# Side-chain replacements in an antibody Fv against a YqcC-like protein

The target is a YqcC-like domain-containing protein from Marinomonas.

Target sequence: MNTAYPMHSRLAELLINVEMVMREGGLWECEPPSEQAMQSNVPFCVDTMSFAQWLRYIMVEKFKVLIEHGAPLPKQCHVSPMAVEAFKEMDPTVLKNLVKRLDKIDQHLSSQTLSDNSVS

Starting Fv, numbered sequentially along each chain: VH: QVQLVQSGAEVKKPGASVKVSCKASGYTFLVYDIHWVRQAPGQGLEWMGYIHPRQGVSKYAQNFQDRVTMTRDTSISTAYMELSRLRSDDTAVYYCARYLYFGGSPYGLDYWGQGTTVTVSS VL: DIVMSQSPSSLSASVGDRVTITCKSSQSLYNWILNINELAWYQQKPGKSPKLLIYWASSRASGVPDRFSGSGSGTDFTLTISSLQPEDFATYYCQQEYAAYTFGQGTKLEIK

Structure prediction before any mutation:
Amino acid sequence: MNTAYPMHSRLAELLINVEMVMREGGLWECEPPSEQAMQSNVPFCVDTMSFAQWLRYIMVEKFKVLIEHGAPLPKQCHVSPMAVEAFKEMDPTVLKNLVKRLDKIDQHLSSQTLSDNSVS
Amino acid sequence: QVQLVQSGAEVKKPGASVKVSCKASGYTFLVYDIHWVRQAPGQGLEWMGYIHPRQGVSKYAQNFQDRVTMTRDTSISTAYMELSRLRSDDTAVYYCARYLYFGGSPYGLDYWGQGTTVTVSS
Amino acid sequence: DIVMSQSPSSLSASVGDRVTITCKSSQSLYNWILNINELAWYQQKPGKSPKLLIYWASSRASGVPDRFSGSGSGTDFTLTISSLQPEDFATYYCQQEYAAYTFGQGTKLEIK
Repeated sequence: MNTAYPMHSRLAELLINVEMVMREGGLWECEPPSEQAMQSNVPFCVDTMSFAQWLRYIMVEKFKVLIEHGAPLPKQCHVSPMAVEAFKEMDPTVLKNLVKRLDKIDQHLSSQTLSDNSVS
Repeated sequence: QVQLVQSGAEVKKPGASVKVSCKASGYTFLVYDIHWVRQAPGQGLEWMGYIHPRQGVSKYAQNFQDRVTMTRDTSISTAYMELSRLRSDDTAVYYCARYLYFGGSPYGLDYWGQGTTVTVSS
Repeated sequence: DIVMSQSPSSLSASVGDRVTITCKSSQSLYNWILNINELAWYQQKPGKSPKLLIYWASSRASGVPDRFSGSGSGTDFTLTISSLQPEDFATYYCQQEYAAYTFGQGTKLEIK
């Protein structure tokens, strides 16, 4: 693992854990959104796709791009609260496991200092 | 209906600590961050930090990190801000405010407490 | 730390006037994951708690009159009040939500 980008390397690990929990919960097997749906300007694309689709096809893919290029990471994302609302009807055990993993992403991003992000 | 009700005014001496409470009602306490913002007389708003009630995780503004503690008691839907080693320039109105995430979108500080005046004088 | 600069610090205007207040951040507030600009606007009247007006740079909060509008992206943002009403004389603050939650220094809007 390349230690030149420890924040990105840790994020890559956290994204793998999110995929694993989504697969275990049956959430990963969702159809790709349409091209029009992908162009939503509403946060989480709540007007055009499901939250599972947003996680798999928007969030995970965008973070992969940032990781691949060593690009600056956002300092906050607040994805875990959205998951609690979006999946409130699912199996509580699956929801707890997913929220735990999304909490780690939210916490990891918020652990960055402003000066690290602003200079990159 | 959403309400944030804060504890009453405090008068403190330099070097003391103050702990302000913020009782939430009318919504699900665990899923919204509670922020603390202060305003010195005649001055602008100054963000101090927040707590996420479900996780108990707090994040503080840099200039408060060594003096502020934000906690909560989920059994009574109450958040707390404690500021230690008070000095005269900590005289301010201290607000709590809810950060909205639900409805699929982060919004901002949509409901504010009434404010708590803290006066620090020798 | 992200520095937020508001302009002007104060202004005088008459009822019915169109007013613009600007806010500039020391770095971009664009969150590429969420596709939003993480900037909010607040109104505060003397002795009162602040009131959220605008979130995500351009979305009006619930109950905010449509004469209030926000615009801008990246580092440059504007609050516009299209036709001032007597109740609009207040201090206005922008706030970045990208990294921490820093407020601008405020813009006091006074009756002329």

All structures and binding outcomes described here come from calculation, not from measurement.

## VL W32Y

The replacement VL W32Y, in CDR-L1, is predicted to destabilize the complex relative to the starting design. Tryptophan lies against target K62, V65 and L66. Tyrosine keeps the backbone hydrogen bond to K62 and the packing with K62 and L66, but loses V65, so the larger ring probably covers this helical surface better. Elsewhere, VH Y101 loses its hydrogen bond to target H78, although other contacts form. The start remains the running best.

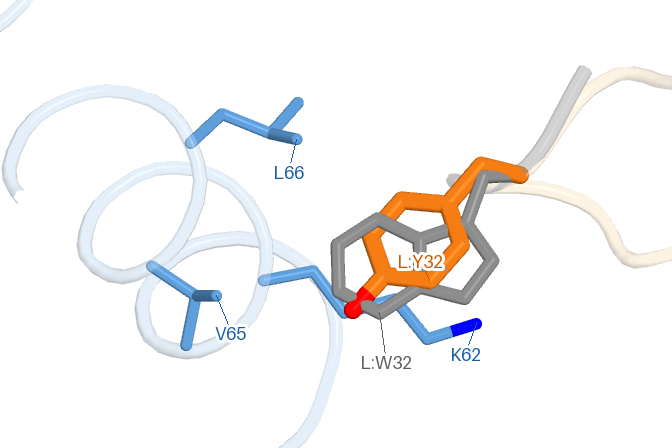
VL W32Y beside target K62, V65 and L66, with the old side chain in gray, the new one in orange and target residues in blue. Throughout, dashed lines are the polar contacts of just the one model drawn; the text counts only contacts that most of the models share.

## VH Q55Y and VL Y98F

With VH Q55Y in CDR-H2 and VL Y98F in CDR-L3, predicted affinity falls sharply. In the running best, VH Q55 hydrogen-bonds to target D103 and Q107, and VL Y98 rests against target K75. The new design cannot be placed reliably on the target. Losing the glutamine's hydrogen bonds is a plausible cause, but the two replacements are not separated, and neither is kept.

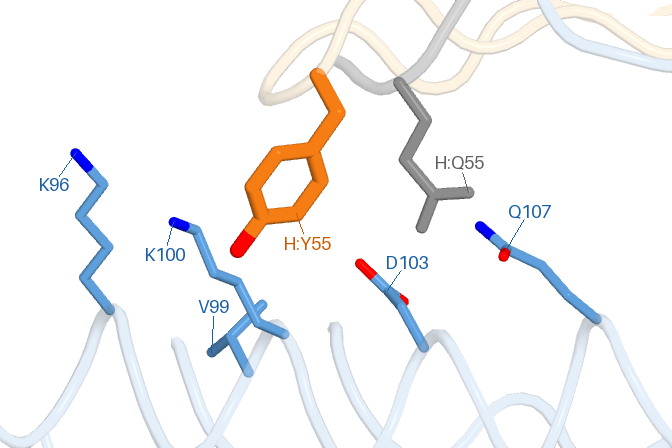
VH Q55Y with target K96, V99, K100, D103 and Q107.

## VH G103R and VL W56I

Combining VH G103R in CDR-H3 with VL W56I in CDR-L2 is computed to be favorable. The glycine has no consistent contact, and the arginine only grazes target V46 and M82. VL I56 meets target P43 as the tryptophan does, while VH K59 gains packing against target L114. These modest changes do not reveal which replacement helps. Both enter the running best.

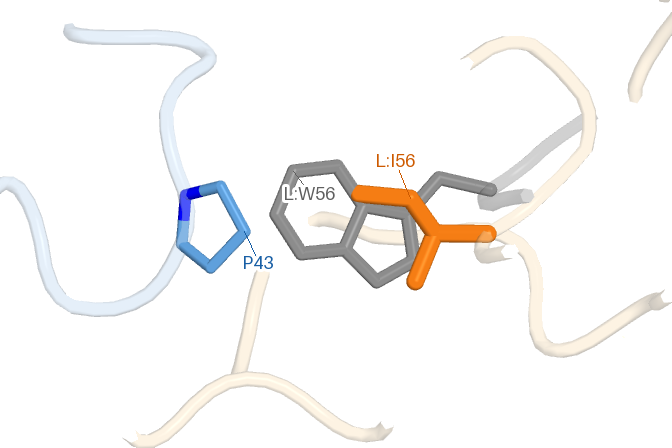
VL W56I next to target P43.

## VL I33L

The calculation disfavors VL I33L, in CDR-L1. Isoleucine sits among target W54, K62, F63 and P74. Leucine trades P74 for M59, and nearby VL N35 loses its hydrogen bond to the backbone of target S40. Because the two side chains are equal in size, this largely hydrophobic site appears to be sensitive to branching. Isoleucine stays.

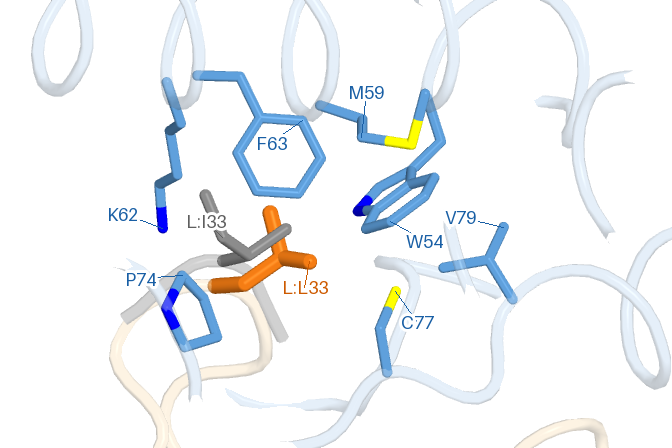
VL I33L among target W54, M59, K62, F63 and P74.

## VH S105K

Predicted affinity falls with VH S105K, in CDR-H3. Serine fits against P43 in a target loop, whereas lysine makes only a glancing contact there. A long, charged side chain may be hard to seat beside the proline ring, and the replacement is dropped.

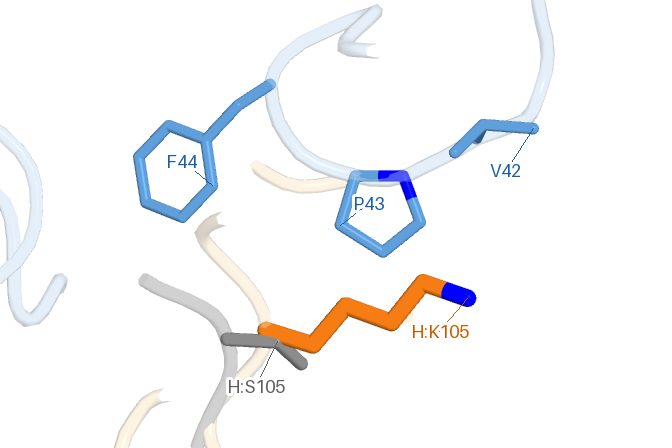
VH S105K near target V42, P43 and F44.

## VL L34D

VL L34D, in CDR-L1, is predicted to destabilize the complex severely. Leucine lies against the aromatic rings of target F44 and W54, and with aspartate no dependable binding arrangement emerges. The likely cost is that of burying a carboxylate against nonpolar surface. The running best is unchanged.

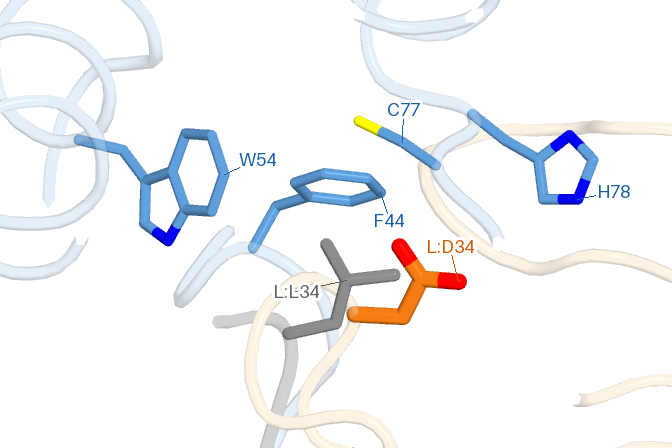
VL L34D with target F44, W54, C77 and H78.

## VH R103L

The design carrying VH R103L is computed to be strongly unfavorable and is set aside. Arginine only brushes target V46 and M82, yet the leucine design has no well-defined position on the target. Such light contacts do not explain so large an effect. A preference for positive charge near target E85 is possible, though no salt bridge is modelled.

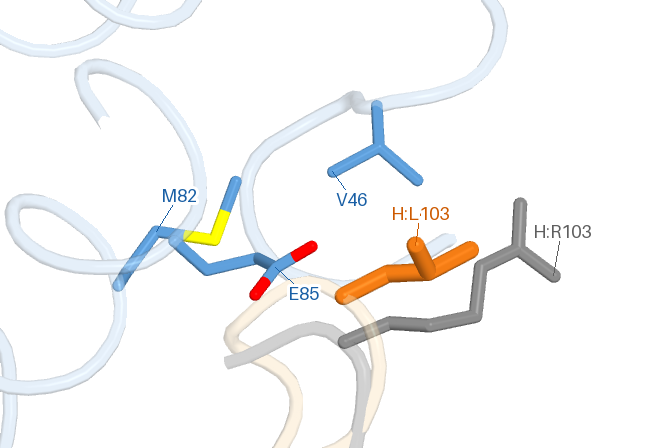
VH R103L near target V46, M82 and E85.

## VH S105I

VH S105I is disfavored by the calculation. Serine's contact with target P43 disappears, and isoleucine finds no lasting partner. Since a charged and a hydrophobic replacement both fare worse, small size may be what matters here. Serine is retained.

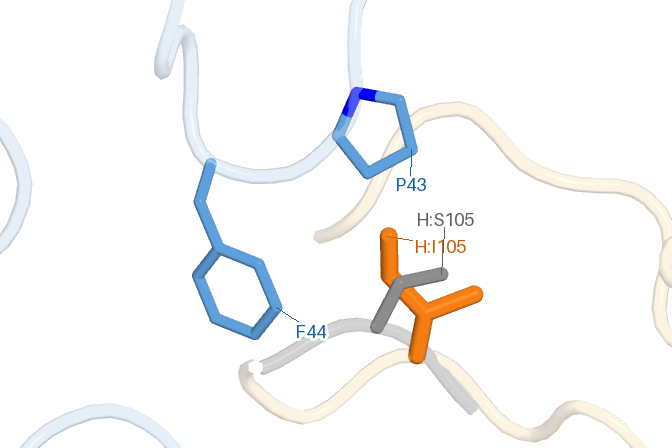
VH S105I beside target P43 and F44.

## VH G104Q and VL I33L

When VH G104Q in CDR-H3 is paired with VL I33L, predicted affinity falls. The glycine lightly touches target F44 and M82, while glutamine instead skims E85. VL L33 again exchanges target P74 for M59. The Fv shifts on the target, and VL A99 loses contact with target K75. Because VL I33L is unfavorable alone, the glutamine's own effect is uncertain. Neither replacement is carried forward.

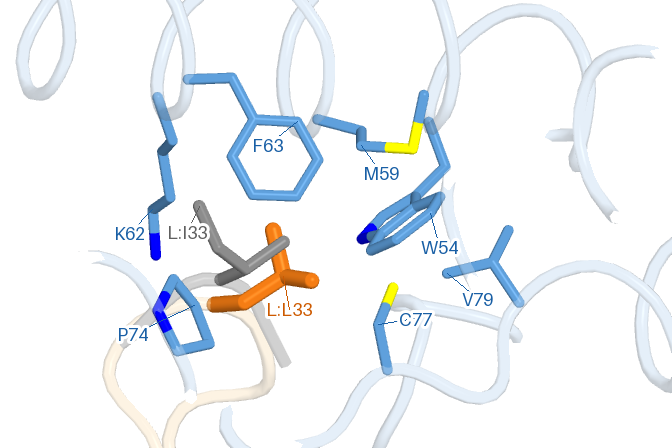
VL I33L in the paired design, with target W54, M59, K62, F63 and P74.

## VH D33E

VH D33E, in CDR-H1, is predicted to stabilize the complex. Aspartate makes no persistent contact, whereas glutamate forms a hydrogen bond to target H78. The extra methylene group probably brings the same charge within reach of the histidine. VH K59 also gains a hydrogen bond to target S110. This design becomes the running best.

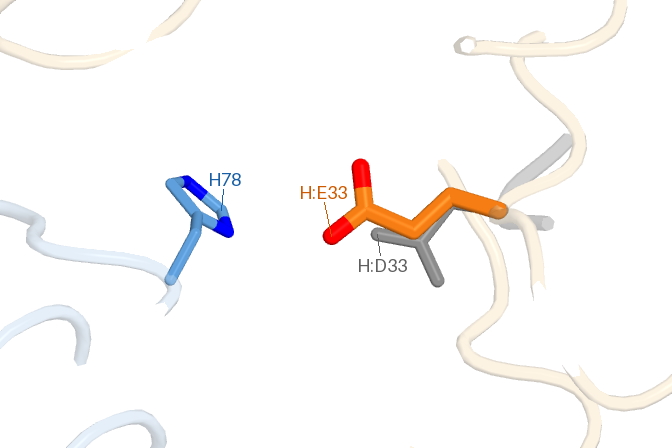
VH D33E next to target H78.

## VL L34I

Predicted affinity rises with VL L34I. Isoleucine preserves leucine's packing against target F44, W54 and C77 and adds a main-chain hydrogen bond with the F44 backbone. Its neighbor VL N35 swaps a hydrogen bond to target N41 for one to the backbone of V42, while VL Y101 loses its bond to target H78. Branching nearer the backbone may position CDR-L1 better while keeping the nonpolar character that aspartate lacks. The replacement joins the running best.

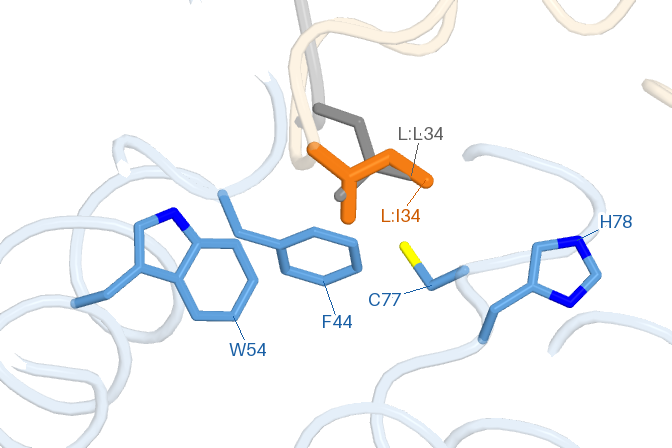
VL L34I with target F44, W54, C77 and H78.

## VL N31F and VL Y98F

Together, VL N31F in CDR-L1 and VL Y98F are strongly disfavored by the calculation. VL N31 hydrogen-bonds to the backbone of target Q76 and VL Y98 contacts target K75, but the new design yields no trustworthy model of the complex. A phenylalanine side chain cannot supply the asparagine's bond. However, VL Y98F is also present in the unfavorable design with VH Q55Y, so either replacement could be responsible. Both are dropped.

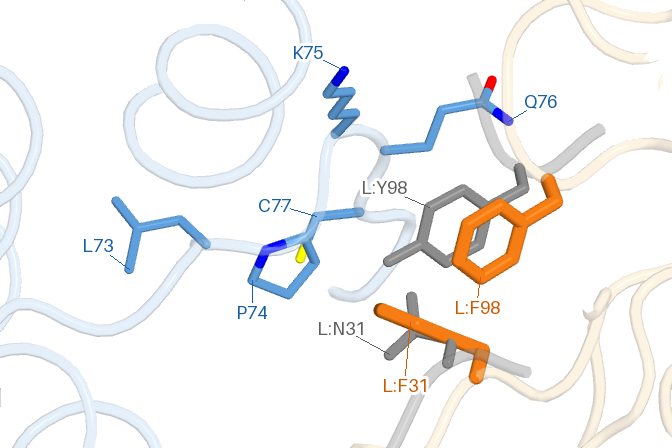
VL N31F and VL Y98F along target L73, P74, K75, Q76 and C77.

## VL N31D

With VL N31D alone, predicted affinity falls steeply. The hydrogen bond to the target Q76 backbone is lost and the Fv moves. VL I33 parts from target P74, VH P106 from target H78, and VH Y60 from the backbone of target S115. Aspartate resembles asparagine in shape, which points to the missing amide donor or the added charge as the cause. Asparagine stays.

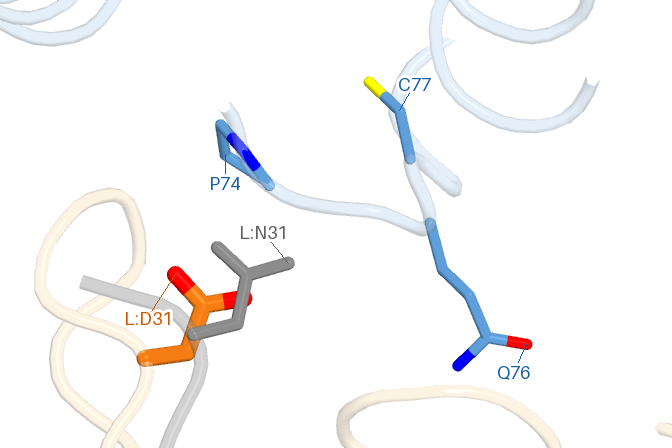
VL N31D near target P74, Q76 and C77.

## VH R54L

VH R54L, in CDR-H2, is computed to be highly unfavorable. Arginine forms a salt bridge with target D103, whereas leucine settles against target V84 and K96. Adjacent VH Q55 loses its hydrogen bonds to target D103 and Q107, and VH K59 leaves target L114. The salt bridge seems to anchor a polar network that nonpolar packing cannot replace, and arginine is retained.

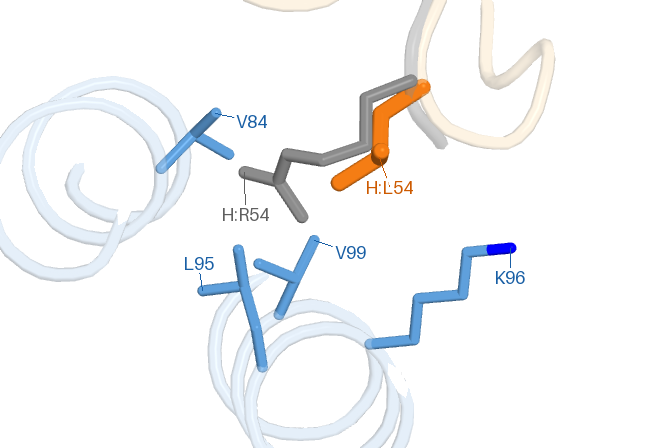
VH R54L, with the old binder laid onto the new pose, beside target V84, L95, K96 and V99.

## The design with VH D33E, VH G103R, VL L34I and VL W56I

The best design overall carries these four replacements. Its predicted affinity is far above that of the start, and its interface is modelled with confidence.

Final Fv: VH: QVQLVQSGAEVKKPGASVKVSCKASGYTFLVYEIHWVRQAPGQGLEWMGYIHPRQGVSKYAQNFQDRVTMTRDTSISTAYMELSRLRSDDTAVYYCARYLYFRGSPYGLDYWGQGTTVTVSS VL: DIVMSQSPSSLSASVGDRVTITCKSSQSLYNWIININELAWYQQKPGKSPKLLIYIASSRASGVPDRFSGSGSGTDFTLTISSLQPEDFATYYCQQEYAAYTFGQGTKLEIK

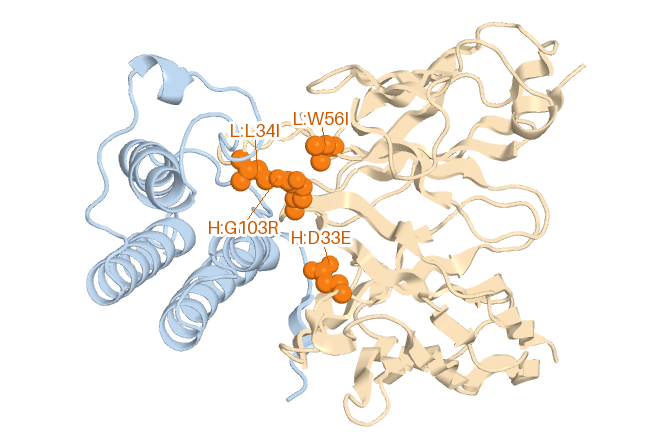
The whole final complex, with the target in pale blue, the Fv in pale orange and side chains that differ from the start as orange spheres.

## What the predictions favor

The predictions favor a hydrophobic CDR-L1 tip with a particular shape: tryptophan at VL 32 against target K62 and L66, and isoleucines at VL 33 and 34 against target F44, W54, F63, P74 and C77. Polar anchors complete the interface, with asparagine at VL 31 bonding to the target Q76 backbone and arginine at VH 54 pairing with target D103, probably supported by VH Q55.

Glutamate is preferred to aspartate at VH 33, although its bond to target H78 is not a consistent feature of the final model. There, VH Y101, VH P106 and VL E38 engage that histidine. VH R103 and VL I56 are favored as a pair.

The calculations argue against aspartate at VL 31 or 34, tyrosine at VL 32, leucine at VL 33, VH 54 or VH 103, and bulky replacements for the serine at VH 105.